Biochemist: How does the starting antibody Fv sit on its target, a bacterial DUF2132 domain-containing protein?

Target: MPDNPADRQHPNDPLHGITLETMLKQLVNKYGWDGLAKRIRINCFKKNPNFKSSLTFLRKTPWARSKVEELYKNSRFWVDL

Starting design: VH: EVQLVQSGAEVKKPGESLKISCKGSGYEFMVFYIGWVRQMPGKGLEWMGMINPLLGRTRYSPSFQGQVTISADKSITTAYLQWSSLKASDTAMYYCARLRYDNPPKSTMPWGQGTLVTVSS VL: DIVMTQTPLSSPVTLGQPASISCRSSQSLVDSDGDTLLSWLQQRPGQPPRLLIYKASNRASGVPDRFSGSGAGTDFTLKISRVEAEDVGVYYCMQMLTSLITFGGGTKVEIK

Modelled complex:
């Protein structure tokens, strides 16, 4: 069972099986914190960015989480990494 | 200052095991990929594979799949390349490099200094 | 696998003269964002490689402006406008579109 209900997703969601933590990690791998901050203007990506504070904010902030999810769906990655 | 510092040169015999290291410093280790590159004496660069230390996922070039293991220890910001049984044909220079999908925003791709591995009877 | 083909194998050049290196990929290197994921590396004798050009045409930090990259799709060129002694070495193209990264065979630039 998921530890955080905000990370759980519906089976028919195109993001099914992909946690918020994984999404953020892959976005930072692609863009860096600087590139992420340019694309989603929130302070936790600009000032002393780190995964813990960013995930905490995103889990509490549905509009910011939605921006992260949308950016993830529109981004390309090395899909097997 | 971003640095990738590799372990020292190795002289080994066929059949021996070996694990060489690439220690990253001066950056957030978990945010970048580490790739390994072989260069046989007098030859060009060959991509061996890379690891995402954040997710623990690896991708190997087909010629190296099953021949080497790439791993990382995030607690000491170090990536590894290892063989369970060396062959003379493994004699080469081995480099690590730090990568990101879209290349770094400041246009850097740090490389380690190289580890010479010599395998001979 | 994306095959990268470099020509020439060797480029002896008179000091101060231009050099031109070609790289062709077996498929387009343009990603869904419109970026061309082709890099050029320089390897001076006895040194590790270093990044010269990223995304086909952008000079990496600290790279002199005599180096330029061009091309799109599958055909790419690295030019050195006036070769200096420090430019001796082997140059590689490198595709980063897929997680199975591949290199060209290399082009040796040397002073004749």
């Amino acid at each position: 069972m998921p530890d955080n209900p905000a990370d759980r997703q519906h089976p028919n969601d195109p993001l099914h099986g992909i946690t918020l933590e994984t999404m953020l990690k892959q976005l930072v791998n692609k863009y860096g914190w600087d590139g992420l901050a340019k694309r989603i203007r929130i302070n936790c990506f600009k000032k002393n960015p780190n995964f813990k504070s960013s995930l905490t904010f995103l889990r509490k902030t549905p509009w910011a989480r939605s921006k992260v999810e949308e950016l993830y769906k529109n981004s390309r990655f090395w899909v097997d990494l | 200052e971003v640095q990738l510092v590799q372990s020292g040169a190795e002289v080994k015999k066929p059949g021996e095991s070996l694990k060489i290291s690439c220690k990253g410093s001066g950056y957030e280790f978990m945010v970048f990929y580490i790739g390994w590159v072989r260069q046989m004496p007098g030859k060009g660069l060959e991509w061996m594979g890379m690891i995402n230390p954040l997710l623990g996922r690896t991708r190997y070039s087909p010629s190296f799949q099953g021949q080497v293991t790439i791993s990382a220890d995030k607690s000491i910001t170090t990536a590894y390349l290892q063989w369970s049984s060396l062959k003379a044909s493994d004699t080469a220079m081995y480099y690590c490099a730090r990568l990101r999908y879209d290349n770094p925003p400041k246009s850097t791709m740090p490389w380690g200094q190289g580890t010479l591995v010599t395998v001979s009877s | 696998d994306i095959v990268m083909t470099q020509t020439p194998l060797s480029s002896p050049v008179t000091l101060g003269q231009p050099a031109s290196i070609s790289c062709r990929s077996s498929q387009s290197l343009v990603d869904s964002d419109g970026d061309t994921l082709l890099s050029w590396l320089q390897q001076r004798p006895g040194q590790p490689p270093r990044l010269l050009i990223y995304k086909a045409s952008n000079r990496a930090s600290g790279v002199p402006d005599r180096f330029s990259g061009s091309g799109a799709g599958t055909d790419f060129t690295l030019k050195i406008s006036r070769v200096e002694a420090e430019d001796v070495g082997v140059y590689y193209c490198m595709q980063m579109l897929t997680s199975l990264i591949t290199f060209g065979g290399g082009t040796k630039v040397e002073i004749k």

Structural biologist: Numbering runs sequentially along each chain, with HC and LC marking the antibody's heavy and light chains. The HC loops cover the target's helix around Asn29, and both chains surround its Trp78. HC Arg59 and LC Asp33 form salt bridges with target Asp80 and Lys30, respectively. All structures and shifts in binding here are computed, not measured.

Biochemist: What does HC Val31→Ile + HC Tyr33→Asn + HC Asn52→Asp do?

Structural biologist: It outperforms the start in silico and is carried forward. The larger HC Ile31 adds target Trp33 to its contacts. HC Asn33 trades tyrosine's packing against target Asn29, Trp78 and Leu81 for a hydrogen bond to Lys25, with which HC Asp52 now forms a salt bridge. Their individual contributions cannot be separated.

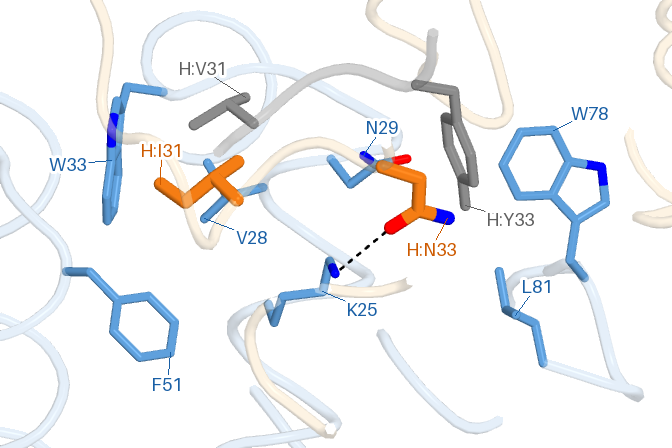
HC Val31→Ile + HC Tyr33→Asn near target Lys25, Trp33 and Trp78, with old side chains gray, new ones orange and target residues blue. Throughout, dashed lines are the polar contacts of just the one model drawn; the text counts only contacts that most of the models share.

Biochemist: And HC Pro53→Leu?

Structural biologist: It ranks far worse than the best design so far, with no reliable placement. The proline has no steady target contact, so contacts don't explain this; its ring may shape the loop.

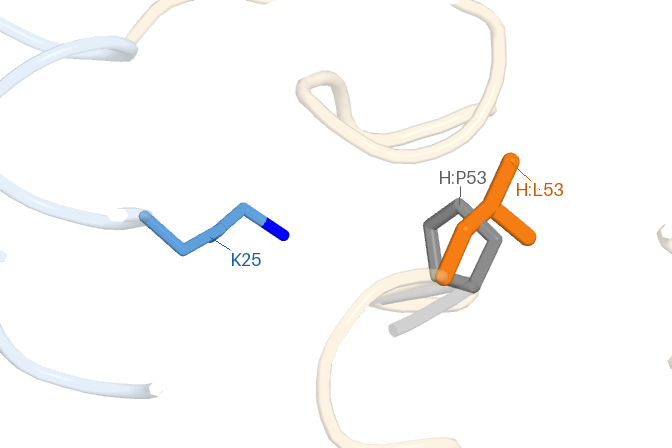
HC Pro53→Leu, overlaid on the earlier pose near target Lys25.

Biochemist: What about HC Ile31→Gln?

Structural biologist: That scores far below the best design so far, and its position is uncertain. Isoleucine nestles against target Val28, Trp33 and Phe51, a hydrophobic patch that probably suits a polar amide poorly.

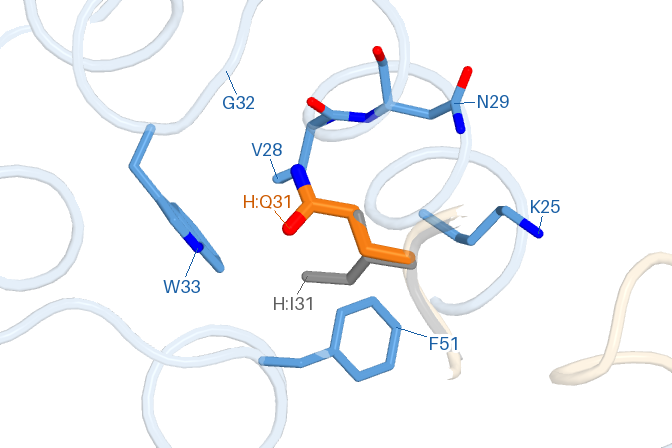
HC Ile31→Gln, overlaid near target Val28, Trp33 and Phe51.

Biochemist: How does HC Asp52→Asn + HC Tyr101→His + LC Thr98→Glu fare?

Structural biologist: It underperforms heavily in silico, without a dependable pose. Asparagine removes the charge facing target Lys25, while histidine shrinks the ring lying against target Lys30, Arg76, Phe77 and Trp78. Glutamate adds charge where the LC backbone bonds to target Trp78. Any could matter.

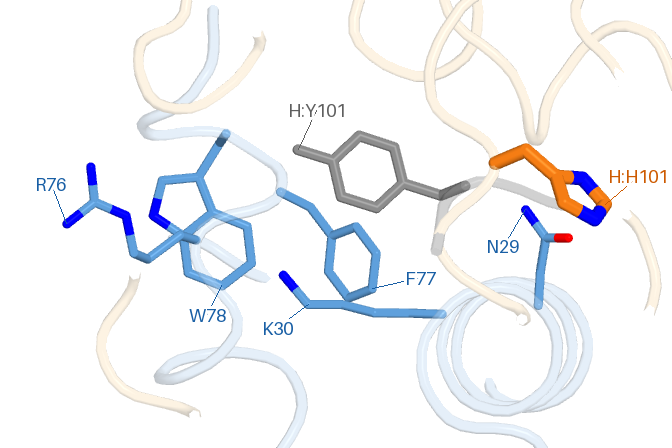
HC Tyr101→His among target Lys30, Arg76, Phe77 and Trp78.

Biochemist: And HC Tyr101→Arg alone?

Structural biologist: It ranks far worse and cannot be placed reliably. Replacing an aromatic ring with a positive charge beside target Lys30 and Arg76 plausibly costs packing and adds repulsion.

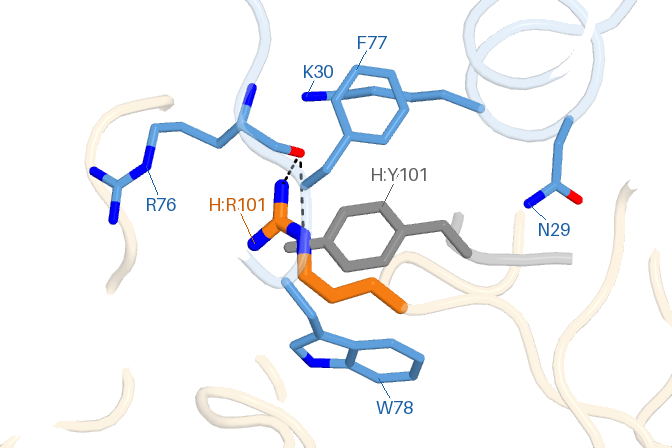
HC Tyr101→Arg beside target Lys30, Arg76 and Trp78.

Biochemist: What happens with HC Leu54→Val + HC Arg100→Glu + HC Ser107→Ala?

Structural biologist: The design scores far below the best so far, its pose unresolved. Valine may fall short of target Glu21, Lys25 and Phe51, which leucine reaches. Glutamate cannot replicate arginine's hydrogen bond to the target's Asn29 backbone. HC Ser107 has no steady contact to lose.

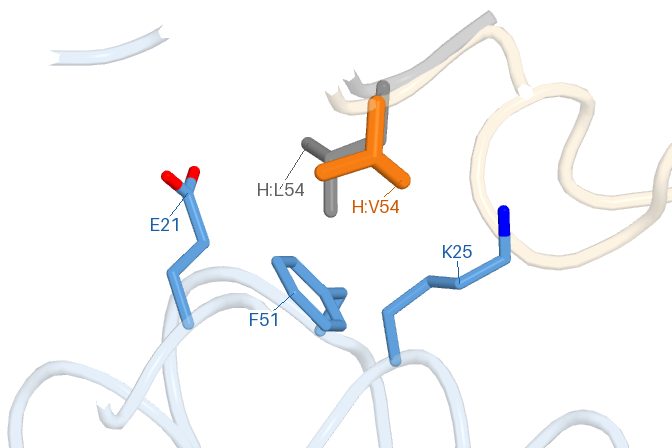
HC Leu54→Val, overlaid near target Glu21, Lys25 and Phe51.

Biochemist: How about HC Ile31→Leu + HC Phe32→Pro + LC Asp33→Glu?

Structural biologist: It ranks far worse, with no trustworthy pose. Leucine reshapes a well-packed side chain, and glutamate lengthens the partner of target Lys30. HC Phe32 only grazes the target, but proline there could distort the loop.

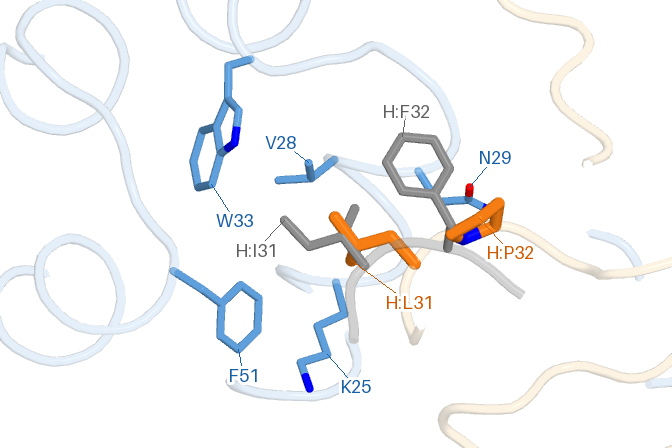
HC Ile31→Leu + HC Phe32→Pro near target Lys25, Val28 and Asn29.

Biochemist: And HC Glu28→Phe + HC Ile31→Met + HC Leu54→Asn?

Structural biologist: In silico it underperforms by a wide margin, and its placement is unclear. Phenylalanine cannot make glutamate's hydrogen bonds to target Trp33 and the Phe51 backbone. Flexible methionine and polar asparagine may also loosen packing around that Phe51.

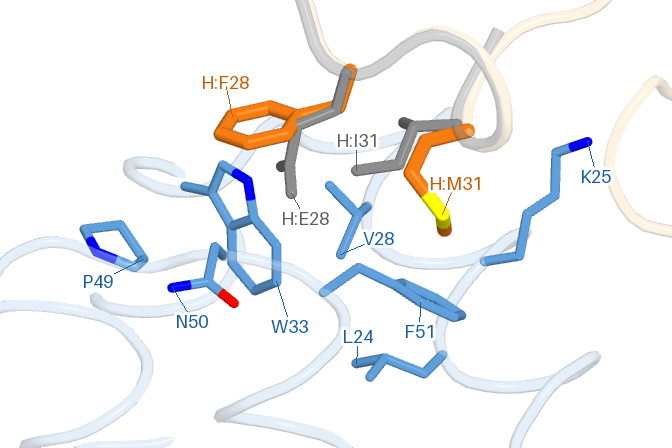
HC Glu28→Phe + HC Ile31→Met, overlaid near target Trp33, Asn50 and Phe51.

Biochemist: Where does HC Glu28→Ile + HC Asp52→Tyr land?

Structural biologist: It scores far below the best design so far, again without a settled pose. Both acids give way to bulky, uncharged groups, presumably sacrificing those same hydrogen bonds and the salt bridge to target Lys25.

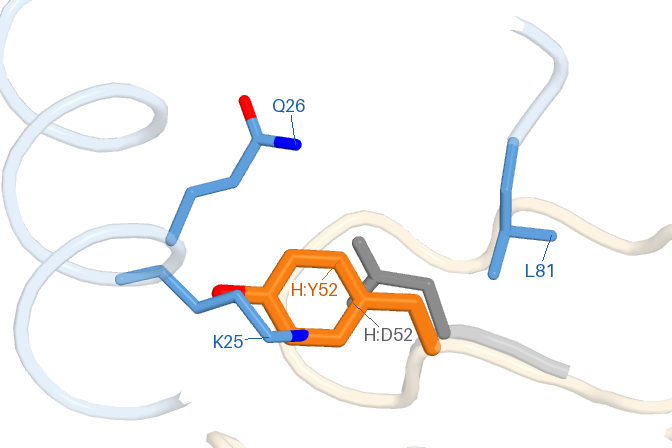
HC Asp52→Tyr, overlaid near target Lys25, Gln26 and Leu81.

Biochemist: What of HC Asn33→Arg + HC Tyr101→Phe + LC Ser99→Arg?

Structural biologist: This ranks far worse, and no reliable complex emerges. HC Arg33 could repel target Lys25, asparagine's former partner, while LC Arg99 could crowd target Trp78. Phenylalanine removes only a hydroxyl, whose importance this combination cannot reveal.

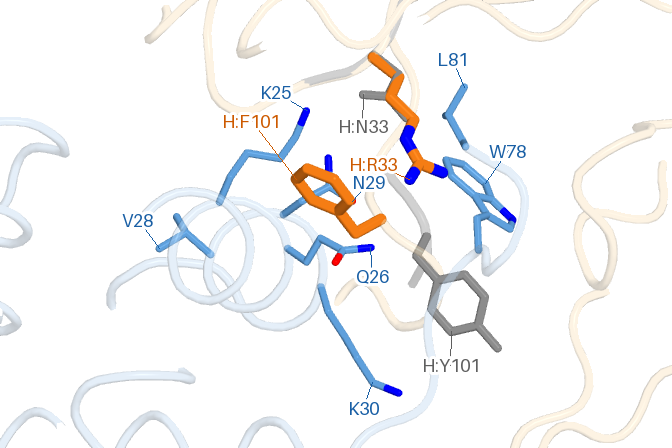
HC Asn33→Arg + HC Tyr101→Phe, overlaid near target Lys25, Lys30 and Trp78.

Biochemist: And HC Asn103→Gly?

Structural biologist: It scores above the best design so far and replaces it. Asparagine makes no steady contact, and glycine merely brushes target Lys30. Elsewhere, LC Ser32 gains a hydrogen bond to target Arg76 and LC Asp33 rests against it, while HC Arg57 loses target Leu81. Glycine's backbone freedom may help the loop settle.

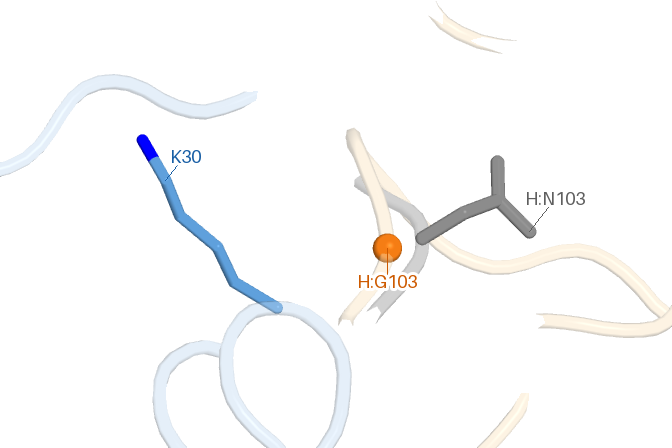
HC Asn103→Gly beside target Lys30.

Biochemist: What does HC Tyr101→Arg do on this background?

Structural biologist: It underperforms the new best in silico. The pose shifts, exchanging tyrosine's packing for hydrogen bonds to the target backbone at Tyr72, Lys73 and Phe77. HC Glu28 loses target Trp33, Asn50 and Phe51, and the new contacts apparently don't compensate.

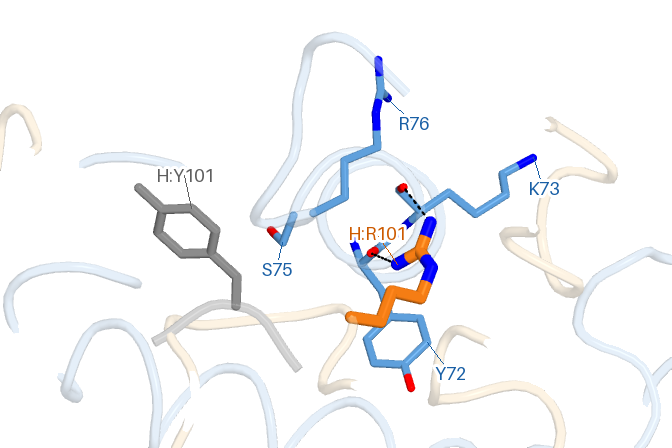
HC Tyr101→Arg near target Tyr72, Lys73 and Arg76, with the old binder overlaid on the new pose.

Biochemist: How does HC Met30→Val + HC Asp52→Trp + HC Leu54→Arg compare?

Structural biologist: It ranks far worse, leaving the pose uncertain. Valine shortens a side chain touching target Phe51. Target Lys25 would lose its acidic partner and gain a positive neighbor, probably an unfavorable exchange.

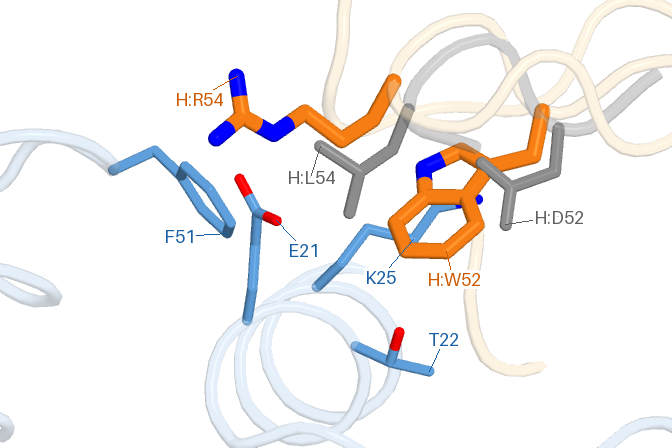
HC Asp52→Trp + HC Leu54→Arg, overlaid near target Glu21, Lys25 and Phe51.

Biochemist: And HC Arg100→Trp + LC Asp33→Arg?

Structural biologist: That pair scores far below the best design so far. Tryptophan only skims target Asn29 and Trp78, losing arginine's hydrogen bond. LC Arg33 puts a like charge beside target Lys30, likely turning a salt bridge into repulsion.

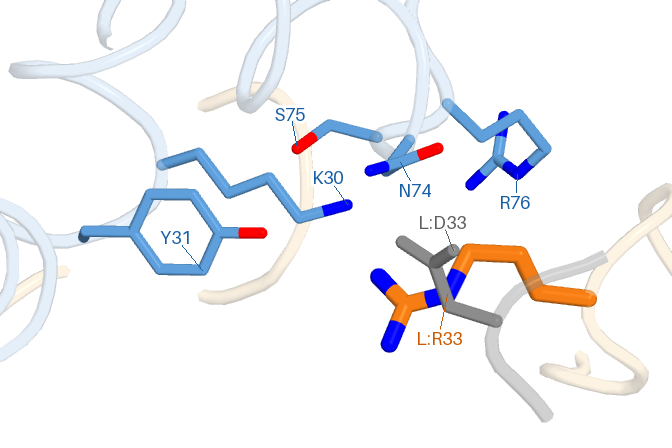
LC Asp33→Arg near target Lys30 and Arg76.

Biochemist: What about HC Asp52→Glu + HC Leu54→Arg + HC Asp102→Glu?

Structural biologist: It underperforms sharply in silico, with no dependable placement. The acids facing target Lys25 and Lys30 keep their charge but lengthen, and arginine replaces leucine beside that Lys25. Either altered reach or added positive charge could be responsible.

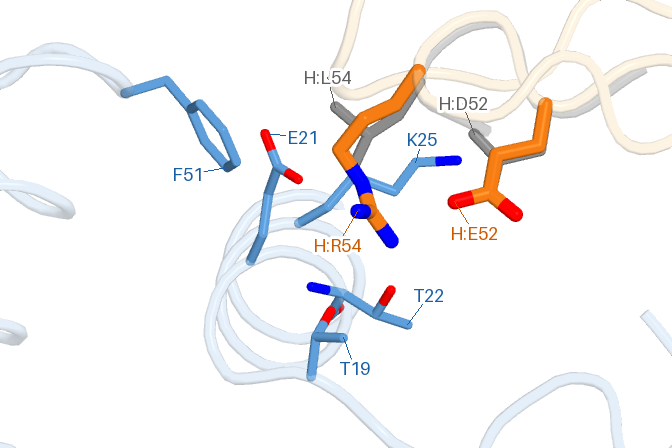
HC Asp52→Glu + HC Leu54→Arg, overlaid near target Glu21 and Lys25.

Biochemist: And HC Met30→Ile + HC Asn33→Tyr?

Structural biologist: This ranks far better and is kept. HC Ile30 retains contact with target Phe51 and adds a backbone hydrogen bond to Lys25. The restored HC Tyr33 gives up asparagine's hydrogen bond but spreads across target Lys25, Asn29, Trp78 and Leu81, plausibly filling space between helix and tail. HC Gly103 also gains a backbone hydrogen bond with target Lys30. Neither change can take sole credit.

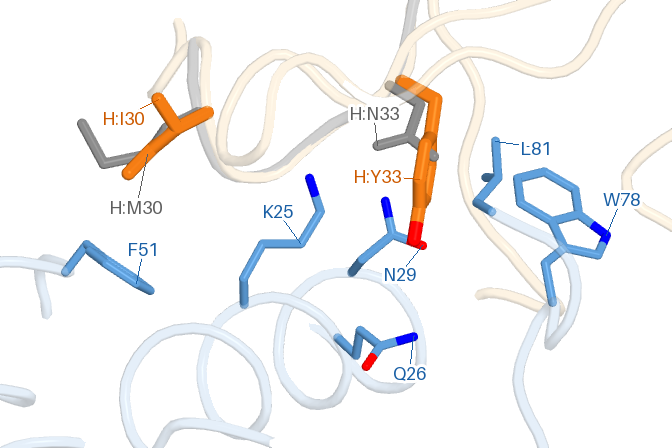
HC Met30→Ile + HC Asn33→Tyr among target Lys25, Phe51, Trp78 and Leu81.

Biochemist: Which design is best overall?

Structural biologist: That one, which ranks far better than the start and has a confidently predicted interface. It carries HC Met30→Ile + HC Val31→Ile + HC Asn52→Asp + HC Asn103→Gly.

Final design: VH: EVQLVQSGAEVKKPGESLKISCKGSGYEFIIFYIGWVRQMPGKGLEWMGMIDPLLGRTRYSPSFQGQVTISADKSITTAYLQWSSLKASDTAMYYCARLRYDGPPKSTMPWGQGTLVTVSS VL: DIVMTQTPLSSPVTLGQPASISCRSSQSLVDSDGDTLLSWLQQRPGQPPRLLIYKASNRASGVPDRFSGSGAGTDFTLKISRVEAEDVGVYYCMQMLTSLITFGGGTKVEIK

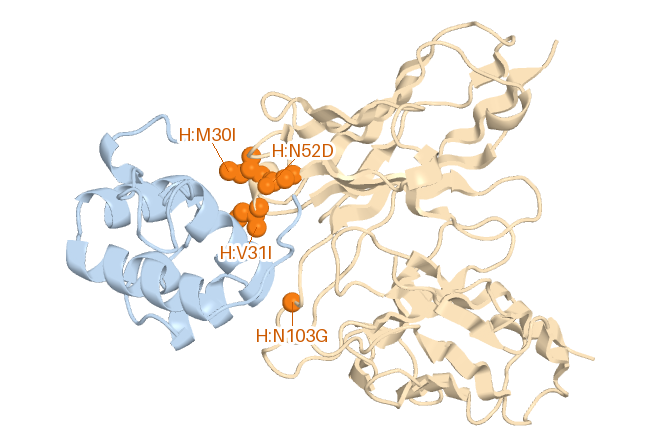
The final complex, with the target pale blue, the binder pale orange and side chains differing from the start as orange spheres.

Biochemist: So what does this target want from a binder?

Structural biologist: The predictions favor branched hydrophobic residues at HC positions 30, 31 and 54, along the target's helix and near its Phe51. They favor HC Tyr33 and HC Tyr101 around target Trp78, supported by HC Met50, LC Met96 and LC Ile101. Short acids, HC Asp52 and LC Asp33, suit target Lys25 and Lys30, while HC Arg59 pairs with target Asp80. HC Glu28 and HC Arg100 supply hydrogen bonds, and HC Pro53 and HC Gly103 probably serve loop shape.

The predictions disfavor glutamine at HC 31, leucine at HC 53 and arginine at HC 101. Less certainly, because those changes come in combinations, they argue against bulk at HC 52 and new positive charges facing the target's Lys25 or Lys30.